User: The target is a bacterial glutathione S-transferase: MKLYFAPGTCALAPHIALEWASANYDTQGVKLGDPVYLKVNPLGAVPALEDGNRLMTQADAILKYIAEKYPEAELAAQGTIDSNYELDKWLAFLTGDLHPAFYPYFSPGRYTVDESEEAYAKVRQAGSLLIAKFLTHLDHHMKGKNHIALGKRTIADPYAFAMLRWAQPLDQYPELKRFFDSMMEDTGVIAALKMQGIK

My starting design is a 75-residue minibinder: MPESVEAIIDVEEAQRLAKLAVEDPEAFKNDPLVQELYEFLKEHGNITEEELLERFKIFEEFGLYGAVAHILENN

Predicted structure:
């Protein structure tokens, strides 16, 4: 398998999952918008995971694929309605609520036809309010917990971790800070960060 | 040679530079890490020193210093 990544992106999440799975894989750093990479993934996005002749995209779907390919790593739910729902709900929150809340801040021009700096500032402000709302919700959820879902390591943990790096500093979110600091001590997380050349 | 913005600056350095951009724009422009960051970004895109200063002022306004590297490399 080969993971295509760009440093500082959510591609860190499947990278950590591959480490936790003890998978045999290679990594390839890419620059977003590189014509050579567009031949691999026409959407130009990361992460992308190549497995044999398949190219898989979408971070949440890649995470689910890794969890199913390596069931011995126990990164998924236990196959009950309640455990499946809990993991699926937190993955949906991460991919549908928290991750999209960063885009108005990252790329305000996607969310307004008015190209003025005043319009962009308003879009950025809306993004920061959404980020604060969803981090507050996640921080409250983490009270008395060490993992995002199911009371154990799952594919939700590295996805949340990747976004919490963007959210630094976490001083306003004490339970998320505790979770983040614990993830920073994880050997698989340390290995993924080192391989990507990031801290 | 740095392969990313995160190899040049971490969250604490991003916060320091963002505050410097607002408090003393000339000291910002002369900061050794800002000069290294500018040379990296110029090689990988077409950014001016004034545009880099203005971006760090925005980072100070919103306080999301962990997102600095992502924004500079992807926007």
């Amino acid at each position: 398998m080969k993971l295509y990544f760009a440093p500082g992106t959510c591609a860190l999440a499947p990278h950590i999952a591959l480490e936790w799975a003890s998978a045999n894989y290679d990594t390839q750093g890419v620059k977003l918008g590189d014509p050579v990479y567009l031949k691999v993934n026409p959407l130009g996005a990361v992460p992308a995971l190549e497995d044999g002749n398949r190219l898989m995209t979408q971070a949440d779907a890649i995470l689910k694929y890794i969890a199913e390919k390596y069931p011995e790593a126990e990164l998924a739910a236990q196959g009950t309605i309640d455990s499946n729902y809990e993991l699926d709900k937190w993955l949906a929150f991460l991919t549908g609520d928290l991750h999209p809340a960063f885009y108005p801040y990252f790329s305000p021009g996607r969310y307004t036809v008015d190209e003025s700096e005043e319009a962009y500032a308003k879009v950025r402000q809306a993004g920061s309010l959404l980020i604060a709302k969803f981090l507050t919700h996640l921080d409250h959820h983490m009270k008395g917990k060490n993992h995002i879902a199911l009371g154990k390591r799952t594919i939700a943990d590295p996805y949340a971790f990747a976004m919490l790096r963007w959210a630094q500093p976490l001083d306003q979110y004490p339970e998320l800070k505790r979770f983040f600091d614990s993830m920073m001590e994880d050997t698989g997380v340390i290995a993924a960060l080192k391989m990507q050349g990031i801290k | 040679m740095p392969e990313s913005v995160e190899a040049i600056i971490d969250v604490e350095e991003a916060q320091r530079l963002a505050k410097l951009a607002v408090e003393d724009p000339e000291a910002f422009k002369n900061d050794p890490l800002v000069q290294e960051l500018y040379e990296f970004l110029k090689e990988h895109g077409n950014i001016t020193e004034e545009e880099l200063l203005e971006r760090f002022k925005i980072f100070e306004e919103f306080g999301l210093y962990g997102a600095v590297a992502h924004i500079l490399e992807n926007n």

How does it sit?

Expert: All structures and outcomes here are computed, not measured. The binder's helix 4, helix 5 and connecting loop lie against target Tyr105 and Phe106, and that loop makes backbone hydrogen bonds with target Trp166 and Gln168. Near the N-terminus, binder Glu6 forms a salt bridge with target Arg165.

User: Binder Ile58, in helix 4, rests against target Arg124. Would I58Q make a stronger or weaker candidate?

Expert: Neither; it is predicted to be equivalent. Binder Gln58 hydrogen-bonds to target Glu117, perhaps offsetting the lost packing. The start remains the incumbent, the best design so far, on which changes are made.

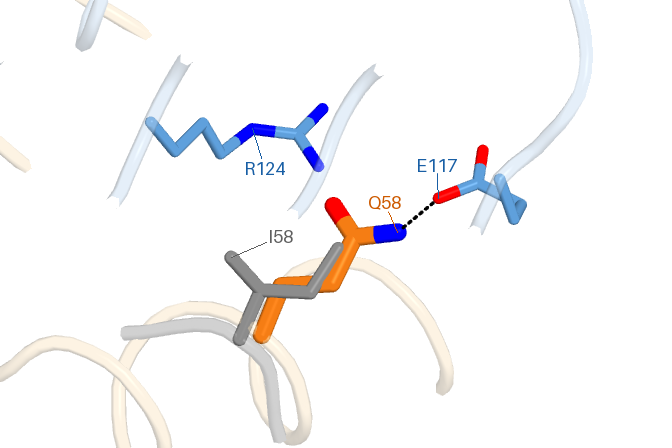
I58Q beside target Glu117 and Arg124, with the old side chain gray, the new one orange and target residues blue. These views use one predicted model apiece and draw its polar contacts as dashes; the text follows the consensus of the predictions, so the two can differ.

User: Binder His44, in helix 3, hydrogen-bonds to target Lys31, while binder Phe62, in helix 4, contacts target Tyr105, Arg124 and Gln125. H44Q/F62Q would impair recognition. True?

Expert: True, predicted recognition is severely impaired. No reliable pose emerges. Losing aromatic packing may hurt, but this design cannot separate the changes.

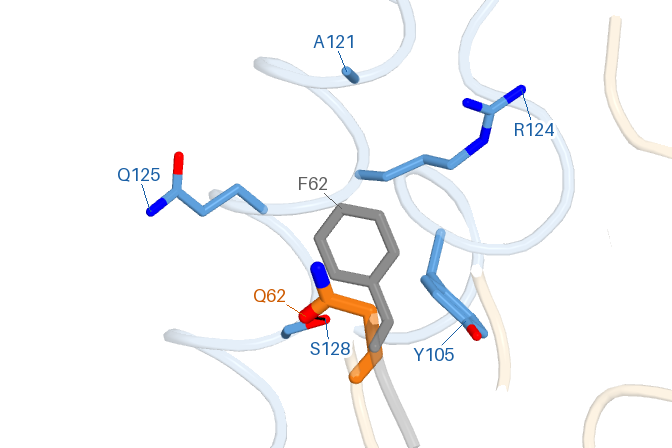
F62Q with target Tyr105, Arg124 and Gln125.

User: I'm considering ordering D10W/H44D. It replaces binder Asp10, a loop residue without a steady contact, and His44, the partner of target Lys31. Better or worse?

Expert: Much worse; predicted binding drops, with no dependable placement. Aspartate might seem to suit a lysine, and whether it or the bulky tryptophan is responsible remains unclear.

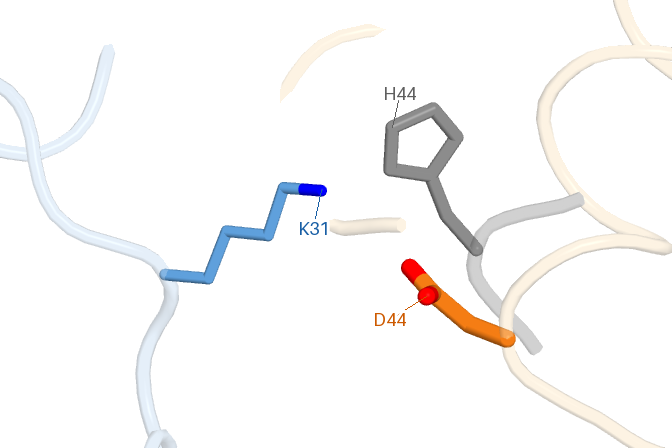
H44D overlaid on the earlier pose, beside target Lys31.

User: Binder Asn74, in helix 5, leans on target Leu32. Is N74D worse than the incumbent?

Expert: Yes, far worse in the prediction, and the pose is uncertain. The shape hardly changes, so a negative charge near greasy leucine is the likely problem.

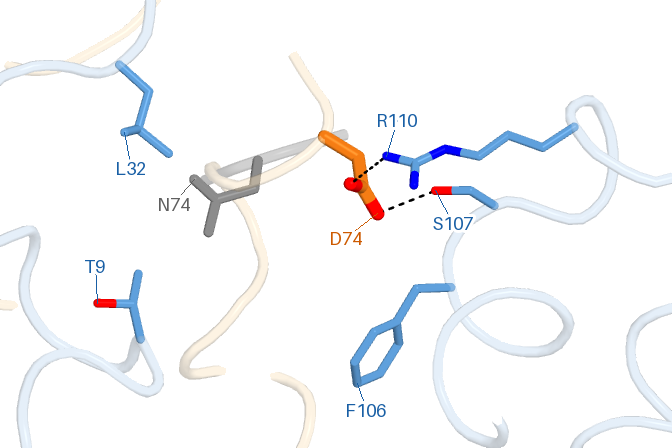
N74D with target Thr9, Leu32, Phe106, Ser107 and Arg110.

User: In binder helix 4, Phe59 grazes target Tyr105, and Phe62 lies against target Tyr105, Arg124 and Gln125. Would F59R/F62L be stronger or weaker?

Expert: Far weaker, the prediction suggests, with no settled pose. Arginine may disturb the binder's own packing or be repelled by target Arg124, though the leucine could also contribute.

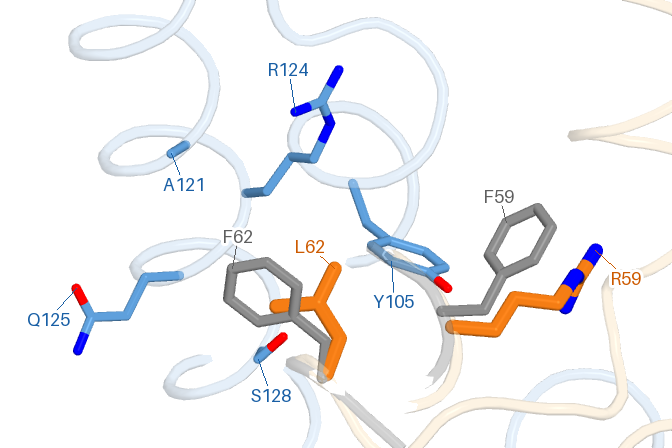
F59R/F62L with target Tyr105, Arg124 and Gln125.

User: Binder Ile58 touches target Arg124, and binder His70, in helix 5, nestles against target Thr9, Phe106 and Trp166. I58T/H70E would impair recognition. True?

Expert: True, recognition is predicted to suffer. The binder cannot be placed reliably. Burying glutamate against aromatic rings is plausibly costly, but threonine, which suits helices poorly, may share the blame.

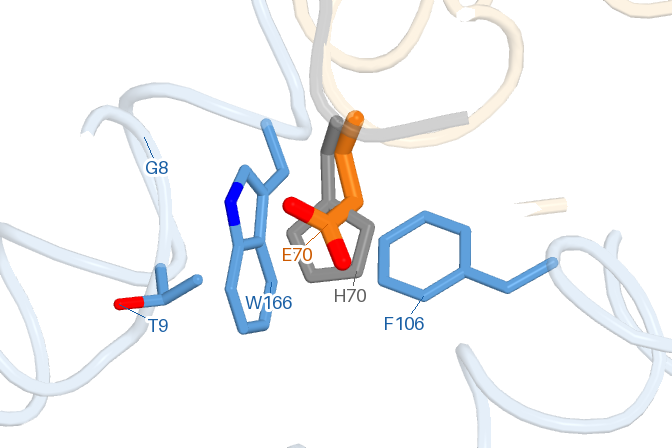
H70E with target Gly8, Thr9, Phe106 and Trp166.

User: I'm deciding whether to order N74F, replacing the binder asparagine beside target Leu32. Does it bind better or worse?

Expert: Better; predicted binding improves, and this design becomes the incumbent. Binder Phe74 settles against target Tyr105 and Phe106, so the area seems to favor a hydrophobic ring over an amide or acid. Binder Glu6 and Ile8 gain backbone hydrogen bonds to target Lys199, and Glu6 also bonds to target Gly8, although binder Gly66 and Ala67 lose backbone bonds.

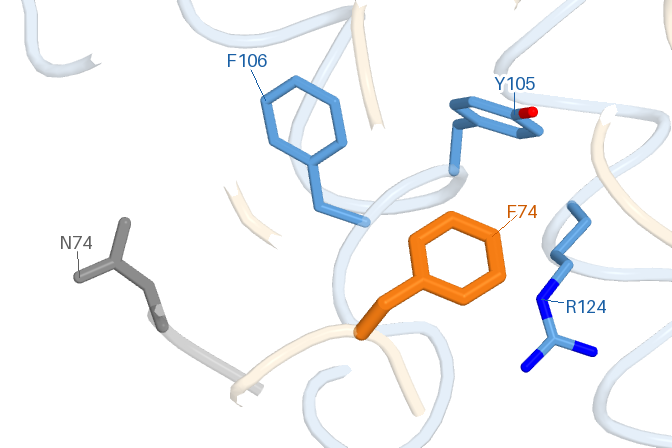
N74F with target Tyr105, Phe106 and Arg124, the old binder overlaid on the new pose.

User: Binder Ser4, in the N-terminal loop, contacts target Pro7, and binder Val11, in helix 1, contacts target Gln168. Is S4M/V11T worse than the incumbent?

Expert: Yes, it is predicted to be much worse. Neither new residue holds a steady contact. The pose shifts, bringing binder Phe40 and His44 onto target Pro7, while binder Glu6 loses its bonds to target Gly8, Arg165 and Lys199. Either added bulk at position 4 or added polarity at 11 could dislodge this end.

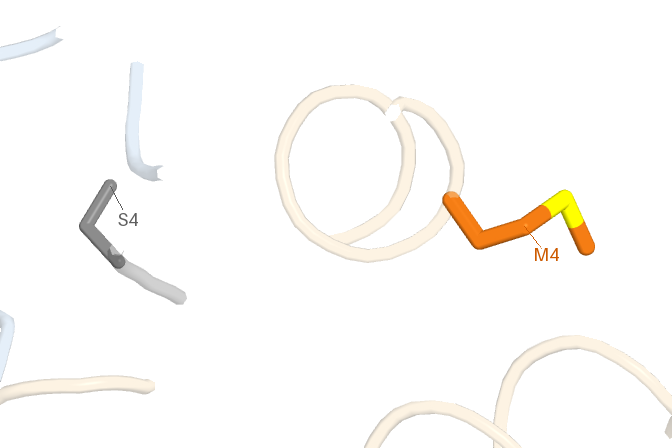
S4M, with the old binder overlaid on the new pose and no target residue close enough to draw.

User: Binder Pro2, in the same loop, has no lasting target contact. Would P2S be stronger or weaker?

Expert: Weaker, by the prediction. Binder Ser2 finds no steady partner either, yet the binder moves, separating its Ser4 from target Pro7 and its Glu6 from target Gly8 and Arg165. Proline's rigidity may help hold the loop in position.

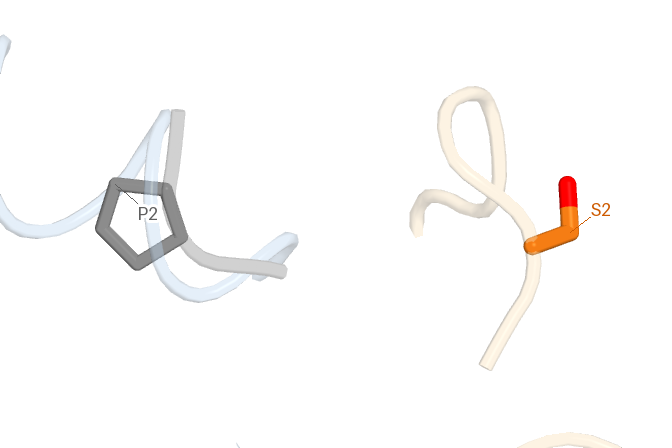
P2S, with the old binder overlaid on the new pose and no target residue nearby.

User: Binder loop residue Tyr65 contacts target Pro169 and shares a backbone hydrogen bond with target Gln168. Binder Glu73, in helix 5, brushes target Phe106 and Ser107. Y65M/E73Y would impair recognition. True?

Expert: True, computed recognition falls sharply, leaving no trustworthy pose. Aromatic rings pack well against proline, so losing binder Tyr65 may matter, but neither change appears alone.

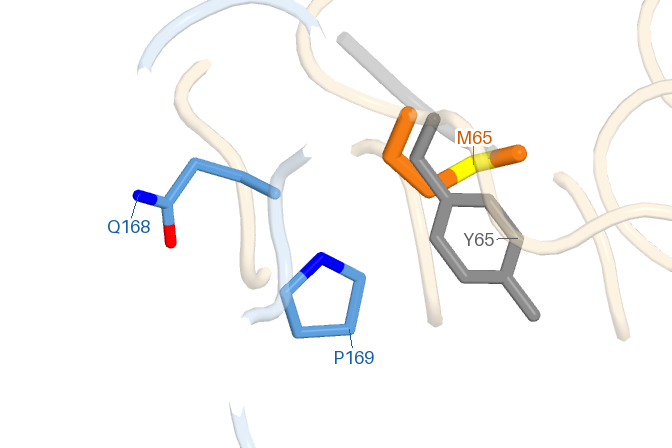
Y65M with target Gln168 and Pro169.

User: Suppose I order A7I. Binder Ala7, in the N-terminal loop, only skims target Gly197 and Lys199. Better or worse?

Expert: Worse; expected binding drops. Binder Ile7 makes a backbone hydrogen bond with target Gly197, but the pose changes, costing binder Ser4 its contact with target Pro7 and binder Glu6 its bonds to target Gly8 and Arg165. The branched side chain may not fit the earlier arrangement.

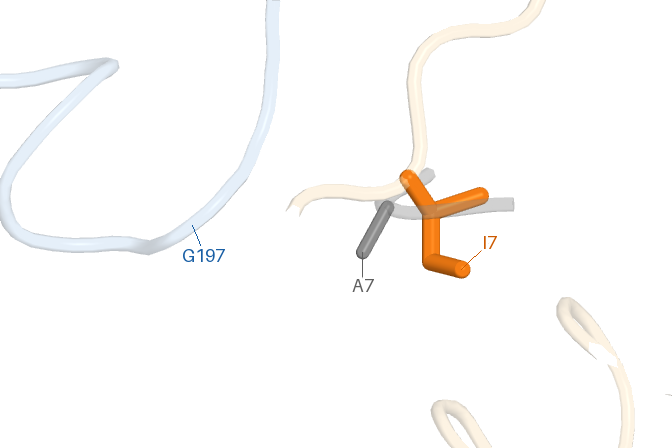
A7I beside target Gly197.

User: Binder Ile9, further along that loop, lightly touches target Lys199. Is I9V worse than the incumbent?

Expert: Yes, it is modelled as worse. Binder Val9 keeps that light touch, but the binder shifts, and target Lys199 loses its hydrogen bonds with binder Glu6 and Ile8 and its salt bridge with binder Glu13. Isoleucine's extra carbon may brace the loop.

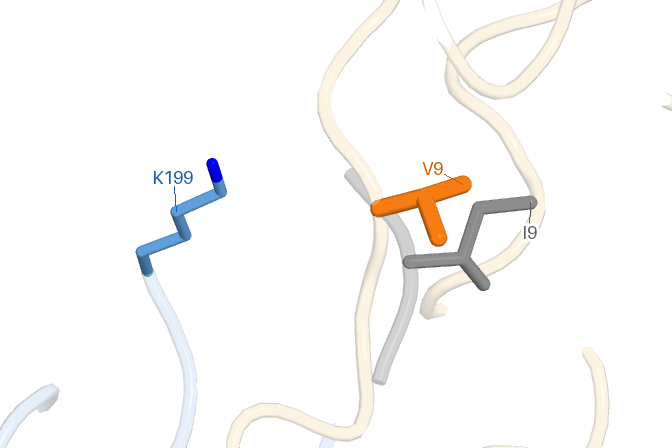
I9V beside target Lys199.

User: In the incumbent's helix 4, Phe59 grazes target Tyr105, while Phe62 contacts target Tyr105, Arg124, Gln125 and Ser128. Would F59L/F62A be stronger or weaker?

Expert: Far stronger, the prediction suggests, so both changes join N74F in the incumbent. Binder Leu59 still grazes target Tyr105, and binder Ala62 packs against that ring alone. Binder Ile58 gains packing and a backbone hydrogen bond there, and binder Ala67 regains its backbone bond with target Trp166, though binder Leu64 and His70 each lose a hydrogen bond. Smaller side chains may let the helix seat more snugly. The earlier designs with glutamine or leucine at 62 carried different companion changes and lacked Phe74, so the credit belongs to this pair together.

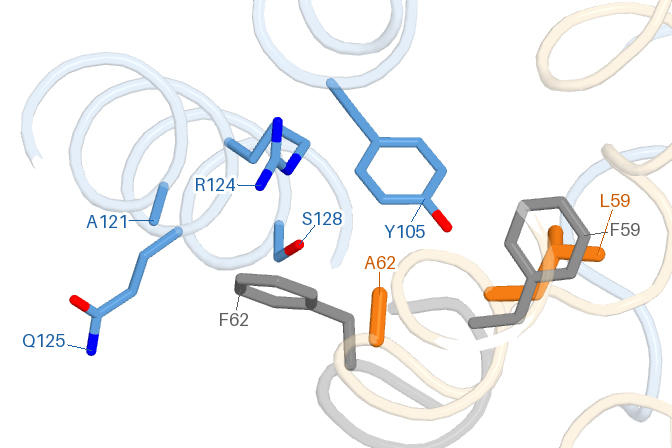
F59L/F62A with target Tyr105, Arg124, Gln125 and Ser128.

User: Binder His44 now rests against target Lys31. H44Q alone would impair recognition. True?

Expert: Not true; predicted recognition improves, and the incumbent takes on H44Q. Binder Gln44 scarcely meets target Lys31, which now hydrogen-bonds to the backbone of binder Glu3. Binder Glu6 and Ala69 gain packing against target Pro7 and Gly8, respectively. Glutamine may leave the lysine freer to reach the loop. This also casts suspicion on F62Q in the earlier pair, though the background differs.

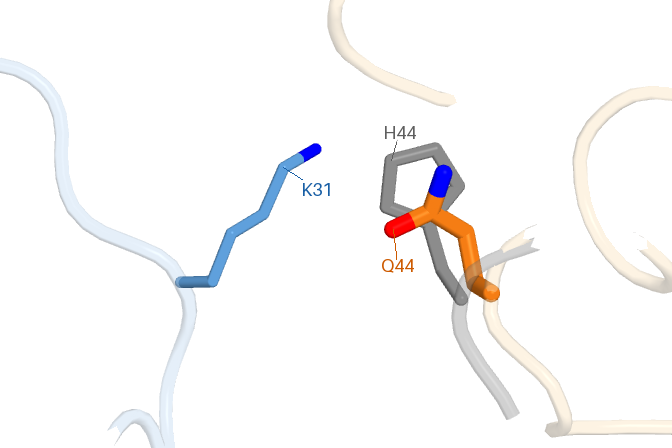
H44Q beside target Lys31.

User: The binder's terminal Asn75 hydrogen-bonds to the backbone of target Phe106. If I order N75S, is it better or worse?

Expert: Neither; predicted binding is about the same. Binder Ser75 only brushes target Phe106, suggesting that the hydrogen bond adds little. The incumbent keeps Asn75.

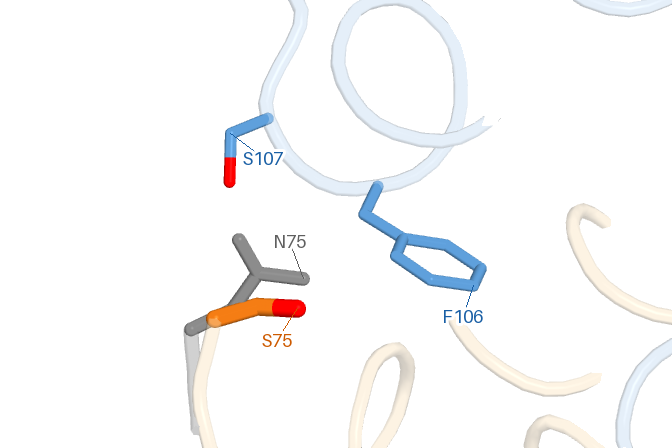
N75S with target Phe106 and Ser107.

User: Which design is best overall, and what does this target want?

Expert: H44Q/F59L/F62A/N74F is predicted to bind far better than the start, with a confidently modelled interface: MPESVEAIIDVEEAQRLAKLAVEDPEAFKNDPLVQELYEFLKEQGNITEEELLERFKILEEAGLYGAVAHILEFN

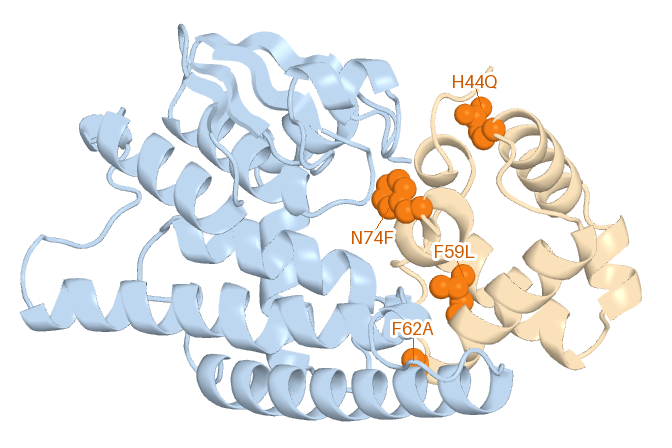
The final complex, with the target pale blue, the binder pale orange and side chains that differ from the start as orange spheres.

The predictions favor covering target Tyr105, Phe106 and Trp166 with binder Ile58, Ala62, Leu64, Ala67, His70 and Ile71, a mostly nonpolar surface backed by main-chain hydrogen bonds from binder residues 65 to 67. They prefer leucine at 59 with alanine at 62 over two phenylalanines, and glutamine at 44 in that setting. At 74 they favor a hydrophobic ring, which in the final pose lies against target Ala6, Thr9 and Leu32.

Around this patch, binder Glu6, Glu13, Glu61 and Glu73 pair with target Arg165, Lys199, Arg124 and Lys31, respectively. The predictions also favor keeping binder Pro2, Ala7 and Ile9, which seem to position the N-terminal loop despite making little direct contact. Glutamine at 58 and serine at 75 are tolerated where tried. The predictions argue against aspartate at 74 and, less certainly because those changes come in pairs, against charge at 59 or 70 and against replacing binder Ser4, Val11 or Tyr65.